# Side-chain changes in a minibinder against translation machinery-associated protein 20

The chosen site on translation machinery-associated protein 20 from Tritrichomonadida combines an exposed strand edge, aromatic side chains and charged loops. A binder must satisfy backbone hydrogen bonds and cover nonpolar surface while accommodating the nearby charges. All structures and binding outcomes here are computed, and none has been checked by experiment.

Target sequence, possibly a single domain: MFNKWSINMVKRRANLKTSLANKLKESAIKSIPRLEEIIDEVFPKKKPVIIHHLGDHVTMYSVDGQPILVQLGDGTIFPFLKLPIEYPGLLRSVYCYDEAVCALIRGADLMARGTWGVDDTFQVGEIVQVCLMGEKTPFAVGMMTMPGEEILERNDGGAVKVFHILKDGLWEAKSV

Starting binder, 70 residues: RSFSLMKKNGKYYIRVAIGDGKYEDIEISEEVIDKFFELVSYMKSKGFKGKFTEEEAKKIIEFIKELAKQ

The binder's first strand pairs with the target's strand from Trp116 to Val118, and its first helix lies across target Trp116 and the loop from Met133 to Lys136. Each candidate is made from, and compared with, the working design, the best so far. Changes carry forward only where stated.

## 1. Lys7 to Glu, Lys8 to Arg

Binder Lys7 pairs through its backbone with target Val118 and Asp120 and rests against Asp119, while Lys8 grazes Asp120. The combination is predicted to be damaging. Binder Arg8 and Arg15 form salt bridges with target Asp120, but the binder shifts and the pairing at position 7 disappears. Placing a carboxylate beside two target aspartates may displace the strand.

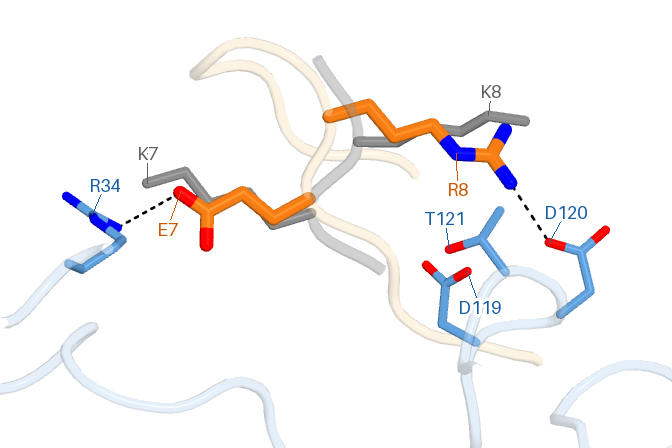
Lys7 to Glu and Lys8 to Arg near target Asp119 and Asp120, with the old binder overlaid on the new pose, old side chains gray, new ones orange and target residues blue. Here and below, any dashes link polar atoms that lie close in one sampled model; the text counts only contacts that most of the models share.

## 2. Arg1 to Tyr, Phe3 to Leu

Binder Arg1 brushes target Tyr97, Glu99 and Arg113. Binder Phe3 lies against target Trp116, and its backbone hydrogen-bonds to Tyr97 and Trp116. Both changes together are predicted to be tolerated. Tyr1 finds no lasting contact and Leu3 keeps only the bond to target Trp116, suggesting some latitude at this end of the strand.

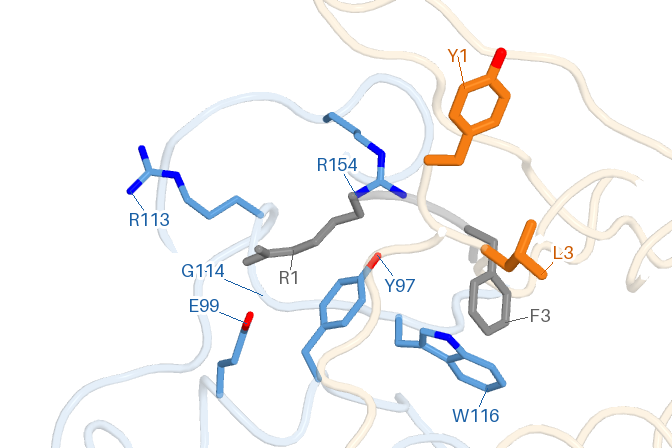
Arg1 to Tyr and Phe3 to Leu near target Tyr97, Arg113 and Trp116.

## 3. Arg1 to Leu, Lys44 to Ile

Binder Arg1 is only loosely engaged, whereas Lys44 forms salt bridges with target Asp98 and Glu135 and hydrogen-bonds to the Met133 backbone. This candidate's changes are predicted to be damaging. Leu1 makes no stable contact, and Ile44 merely leans on target Met133. Losing the polar interactions at position 44 is a plausible cause.

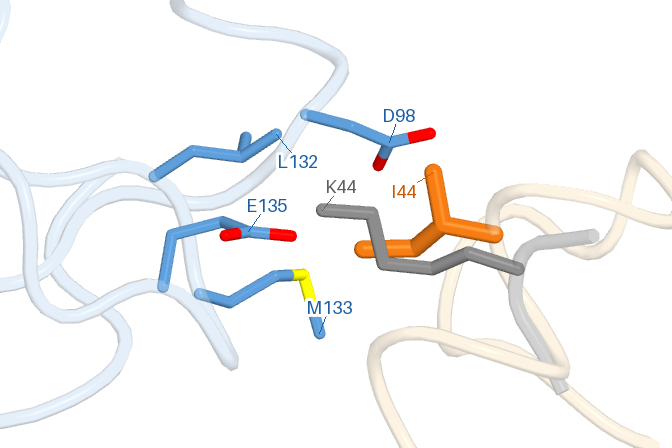
Lys44 to Ile beside target Asp98, Met133 and Glu135.

## 4. Arg1 to Lys, Ser4 to Asn

Binder Arg1 skims the surface around target Tyr97, and Ser4 sits against target Trp116. The pair is predicted to be advantageous and enters the working design. Lys1 settles against target Tyr97 and Arg113 and hydrogen-bonds to the Arg113 backbone, while Asn4 stays on Trp116. A better-anchored terminus may explain the gain, although neither change is tested alone.

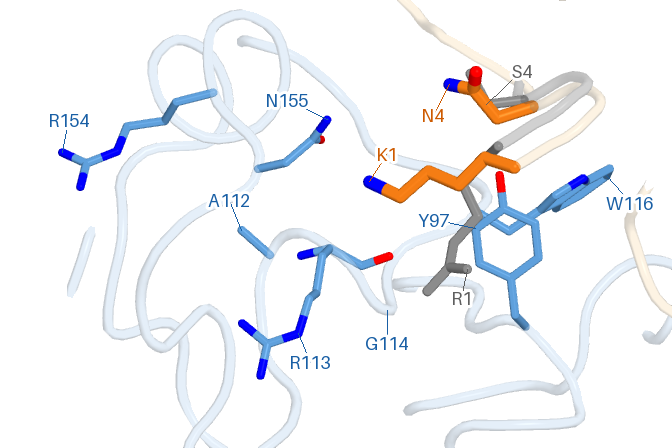
Arg1 to Lys and Ser4 to Asn near target Tyr97, Arg113 and Trp116.

## 5. Leu5 to Trp, Lys49 to Arg

Binder Leu5 touches target Trp116 and pairs with the backbones of Trp116 and Val118, while Lys49 just reaches target Glu99. Replacing them is predicted to be damaging. Trp5 adds contact with target Tyr95 and Gly117 but loses the Val118 pairing, and Arg49 has no steady partner. The bulky indole probably disturbs the fit between the strands.

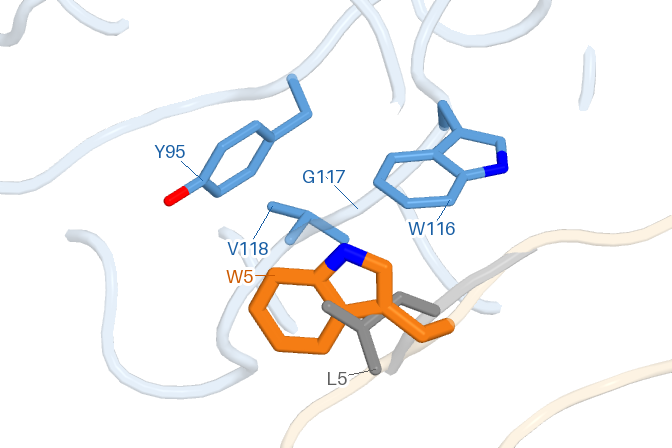
Leu5 to Trp beside target Tyr95, Trp116, Gly117 and Val118.

## 6. Phe37 to Ser, Lys49 to Asn

Binder Phe37 spans target Tyr95, Trp116 and Gly134 through Lys136, while Lys49 is peripheral. The changes are predicted to be severely damaging. Ser37 reaches only target Gly134, and Asn49 holds no contact. A small hydroxyl side chain likely leaves uncovered the surface that the ring buried.

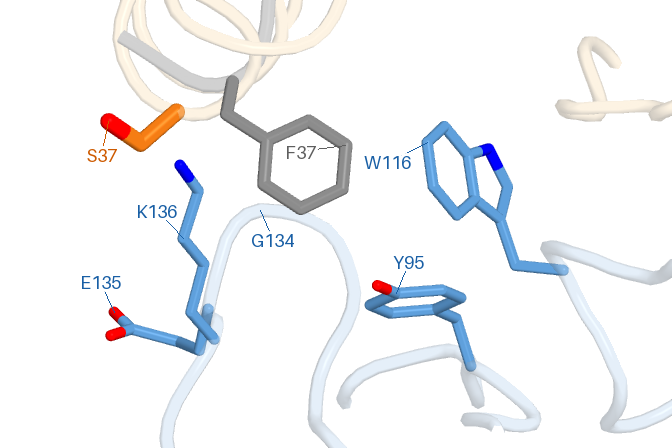
Phe37 to Ser among target Tyr95, Trp116, Gly134 and Lys136.

## 7. Met6 to Ile, Ser41 to Asn

Binder Met6 rests on target Leu152, and Ser41 hydrogen-bonds to the target Gly134 backbone. These changes are predicted to be tolerated. Ile6 keeps the nonpolar contact, and Asn41 keeps the bond while also pressing against Gly134. Each apparently fills its predecessor's role.

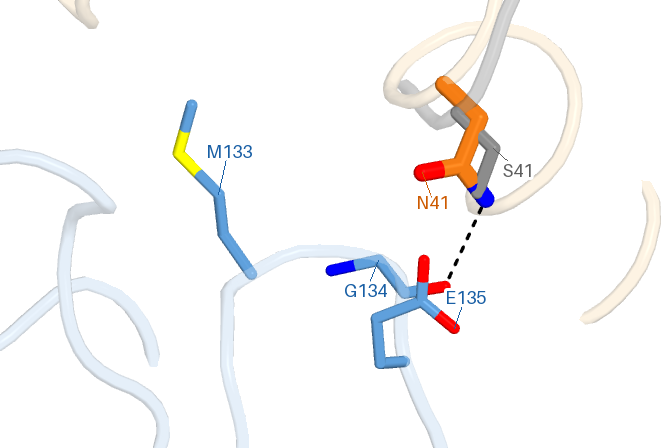
Ser41 to Asn beside target Met133, Gly134 and Glu135.

## 8. Phe3 to Trp, Lys44 to Asn

Binder Phe3 lies on target Trp116, and Lys44 engages target Asp98, Glu135 and the Met133 backbone. The exchange is predicted to be tolerated. Trp3 keeps its backbone bonds and now packs against target Met133. Asn44 loses the salt bridges but, unlike Ile44, preserves the bond to the Met133 backbone. That bond, along with a new salt bridge from binder Lys49 to target Asp98, may limit the cost.

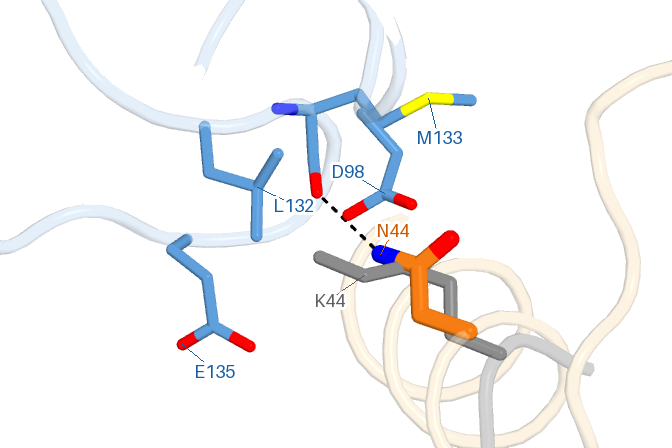
Lys44 to Asn beside target Asp98, Met133 and Glu135.

## 9. Asn4 to Gln, Lys8 to Glu

Binder Asn4 contacts target Trp116, and in the working design Lys8 lies along target Leu152. Little predicted difference results, so the pair counts as tolerated. Gln4 and Glu8 retain those contacts, although Glu8 approaches the like-charged target Asp120. Position 8 appears fairly indifferent to charge.

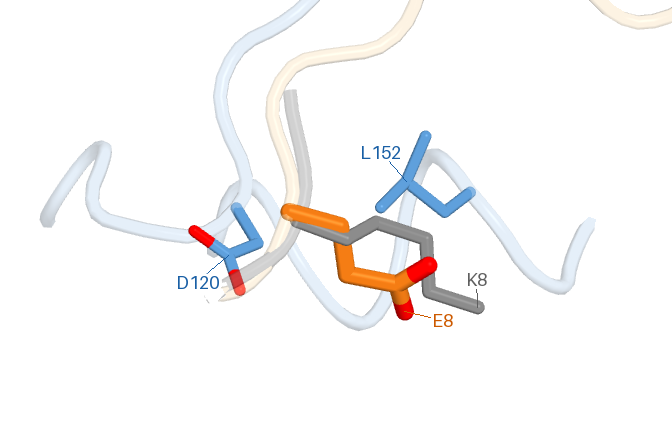
Lys8 to Glu near target Asp120 and Leu152.

## 10. Ser41 to Asn, Ile60 to Leu

Binder Ser41 bonds to the target Gly134 backbone, while Ile60, in the second helix, has no steady target contact. This pairing is predicted to be strongly advantageous and is carried into the working design. Asn41 keeps the bond, and Leu60 stays off the interface. Binder Phe3 gains contact with target Met133, and Lys1 trades its backbone partner from target Arg113 to Ala112.

These small adjustments do not explain so large a gain. Asn41 brought no net benefit alongside Ile6, so Leu60 may help through the binder's internal packing, but its effect is not isolated.

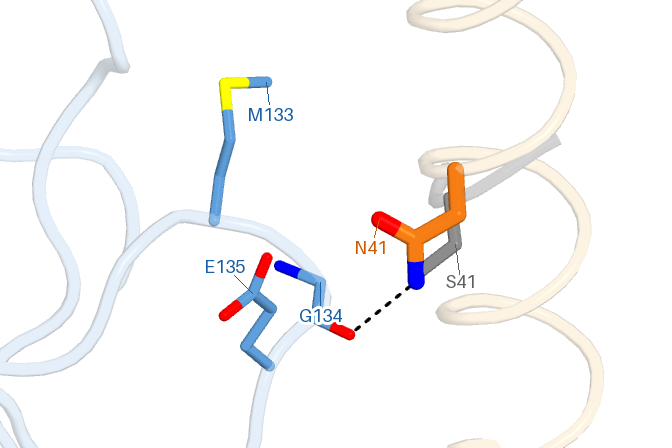
Ser41 to Asn next to target Met133, Gly134 and Glu135.

## 11. Phe3 to Met, Ile61 to Leu

Binder Phe3 now packs against target Trp116 and Met133, whereas Ile61 lies away from the interface. The result is predicted to be highly damaging. Met3 keeps only its backbone bond to target Trp116, binder Lys1 loosens, and Leu61 remains out of contact. Leu3 was tolerated with similar losses, so the missing ring is an incomplete explanation, and position 61 may contribute through the fold.

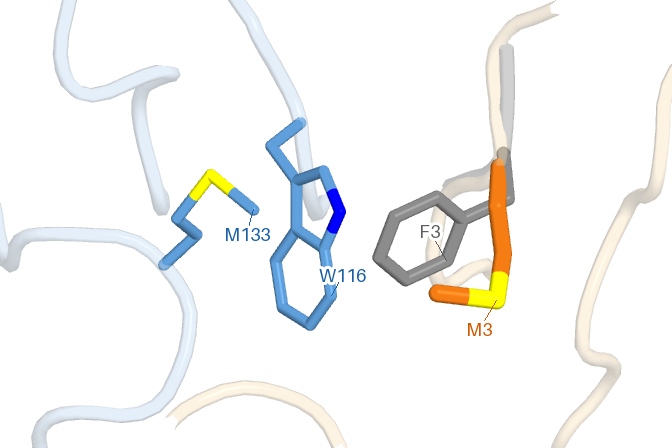
Phe3 to Met near target Trp116 and Met133.

## 12. Phe36 to Leu, Lys59 to Asn

Binder Phe36 sits against target Trp116, and Lys59 has no regular target partner. Changing both is predicted to be damaging. Leu36 scarcely reaches the indole, Asn59 stays clear of the target, and binder Lys1 loses contacts. Thinner coverage of target Trp116 is a likely cause, which new hydrogen bonds from binder Asn4 do not offset.

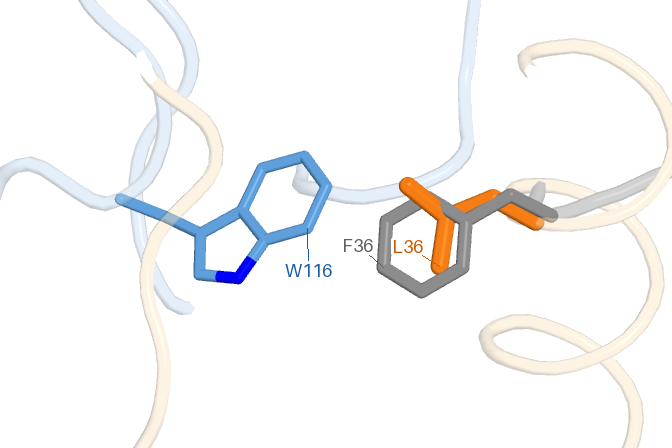
Phe36 to Leu beside target Trp116.

## 13. Asn4 to Met, Lys8 to Ile

Binder Asn4 and Lys8 touch target Trp116 and Leu152, respectively. The nonpolar replacements are predicted to be tolerated. Met4 and Ile8 keep the same partners, suggesting that neither contact depends on a polar group.

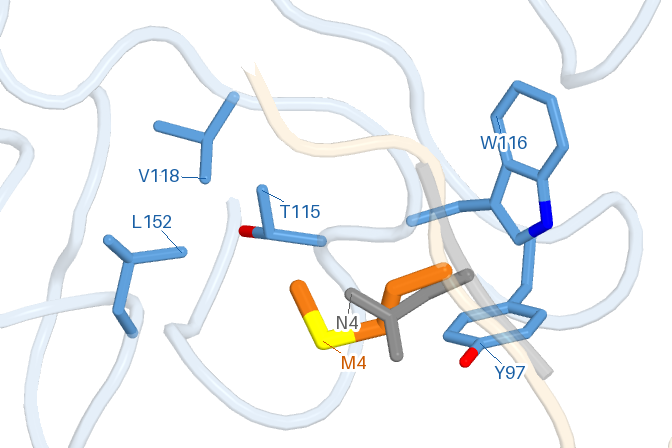
Asn4 to Met near target Tyr97, Trp116 and Leu152.

## 14. Lys1 to His, Val40 to Ile

Binder Lys1 lies against target Tyr97 and Arg113 and hydrogen-bonds to Ala112 and Thr115. Binder Val40 meets target Trp116, Met133 and Gly134. Together the changes are predicted to be damaging. His1 bonds instead to target Glu99 and the Arg113 backbone, while Ile40 keeps the same neighbors. Either the rearranged terminus or crowding from the extra methylene could be responsible.

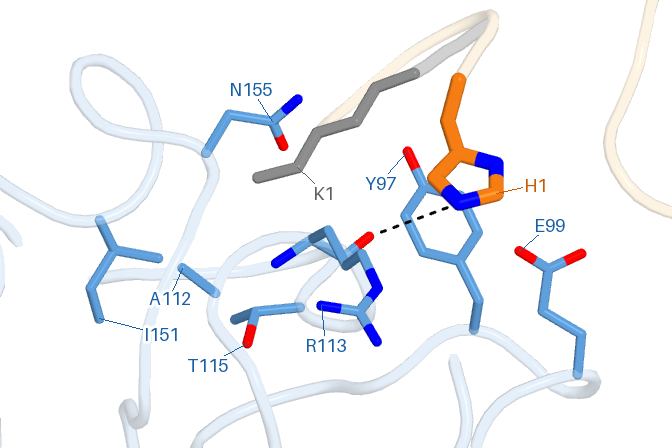
Lys1 to His near target Tyr97, Glu99, Ala112, Arg113 and Thr115.

## 15. Ser2 to Phe, Met6 to Lys

Binder Ser2 grazes target Tyr97, and Met6 lies on target Leu152. A strongly damaging effect is predicted. Phe2 and Lys6 keep much the same contacts, which leaves the loss unexplained. Because Ile6 was tolerated, a charge on this nonpolar patch is one possible cause, and an exposed Phe2 ring is another.

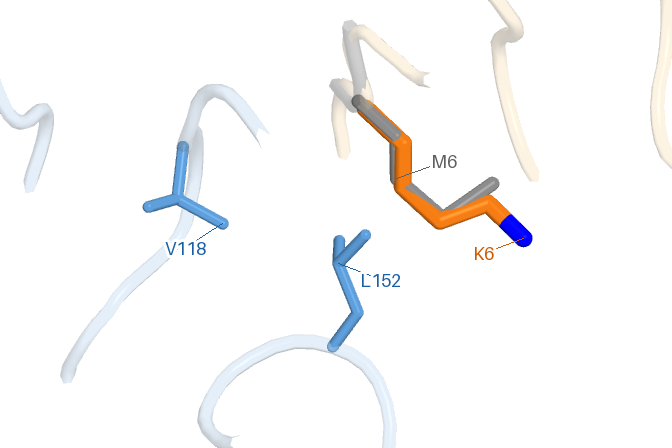
Met6 to Lys beside target Val118 and Leu152.

## 16. Asn4 to Gln, Phe36 to Gln

Binder Asn4 and Phe36 both contact target Trp116. The two glutamines are predicted to be severely damaging. Gln4 makes only glancing contacts. Gln36 still touches target Trp116 and bonds to the Gly134 backbone, but binder Phe37 loses its packing against target Tyr95, Trp116 and Lys136. Since Gln4 was tolerated earlier, the likelier cause is that Phe36 helps seat the neighboring ring.

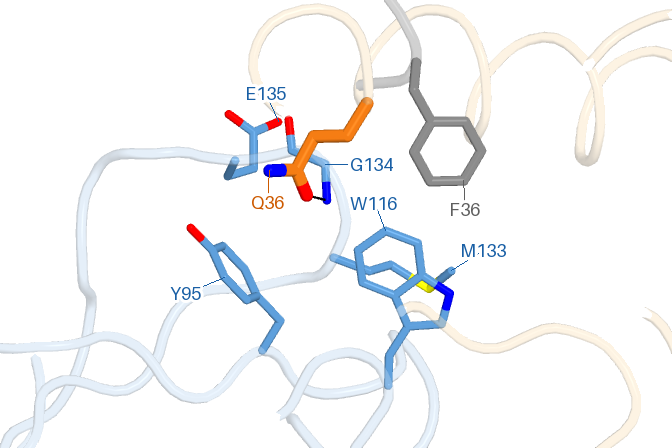
Phe36 to Gln near target Tyr95, Trp116 and Gly134.

## 17. Met6 to Ile, Phe37 to His

Binder Met6 contacts target Leu152, and Phe37 covers target Tyr95, Trp116, Gly134 and Lys136. This combination is predicted to be very damaging. Ile6 keeps its contact, and His37 loses only target Lys136. Given the earlier tolerance of Ile6, the smaller, more polar imidazole is probably a poor substitute for the phenyl ring.

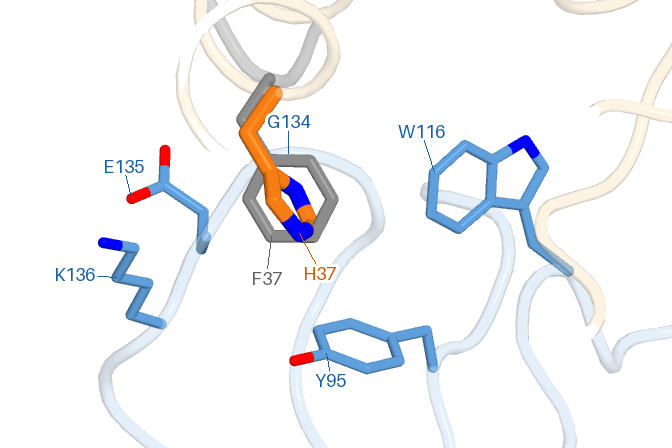
Phe37 to His among target Tyr95, Trp116, Gly134 and Lys136.

## 18. Phe37 to Pro, Asn41 to Leu

Binder Phe37 covers the patch around target Tyr95 and Trp116, and Asn41 bonds to the target Gly134 backbone. The changes are predicted to be severely damaging, and the model cannot place the binder reliably. Proline removes the ring and may distort the helix, while a leucine side chain cannot hydrogen-bond.

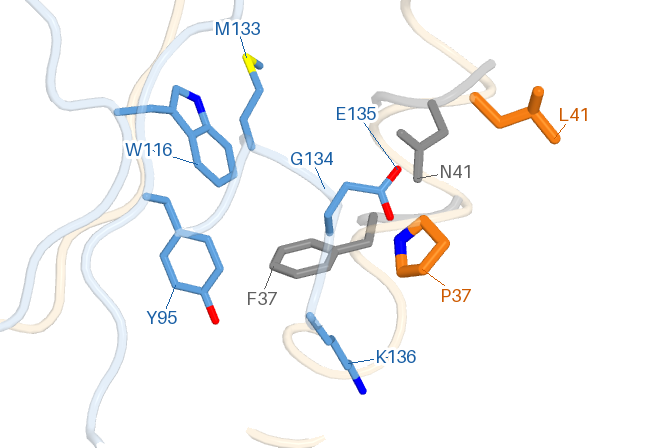
Phe37 to Pro and Asn41 to Leu near target Tyr95, Trp116 and Gly134.

## The final design and the target's preferences

The best design is candidate 10, which carries Arg1 to Lys, Ser4 to Asn, Ser41 to Asn and Ile60 to Leu. It is predicted to bind far better than the start, and its interface is modeled with confidence.

Final sequence: KSFNLMKKNGKYYIRVAIGDGKYEDIEISEEVIDKFFELVNYMKSKGFKGKFTEEEAKKLIEFIKELAKQ

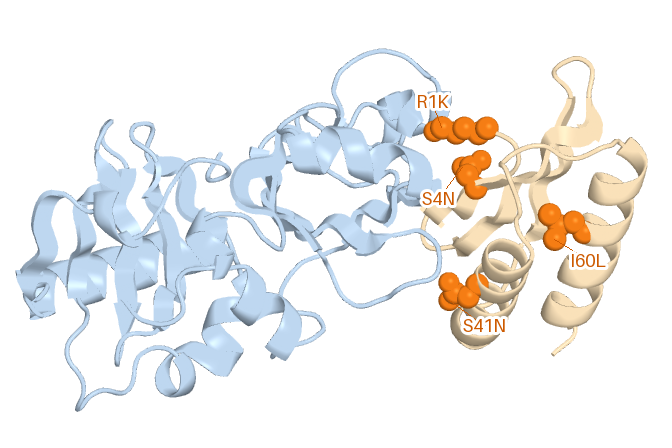
The final complex, with the target pale blue, the binder pale orange and side chains that differ from the start as orange spheres.

The predictions favor a binder strand that stays paired with target Trp116, Val118 and Asp120, using Leu5 and Lys7, with a nonpolar residue 6 against target Leu152. On the helix, they favor binder Phe36, Phe37 and Val40 around target Trp116. At the edges, they favor binder Lys1 near target Tyr97 and hydrogen-bonding side chains at positions 41 and 44 for the target's Gly134 and Met133 backbone. Leu60 accompanies the largest predicted gain, for reasons that remain unclear.

Binder positions 4 and 8 accept varied chemistry, and position 3 accepts Phe, Leu or Trp. Although the changes come in pairs, the predictions argue against bulk at position 5, a positive charge at 6, a negative charge at 7, a nonpolar residue at 44 and, most consistently, smaller or more polar replacements for Phe36 and Phe37.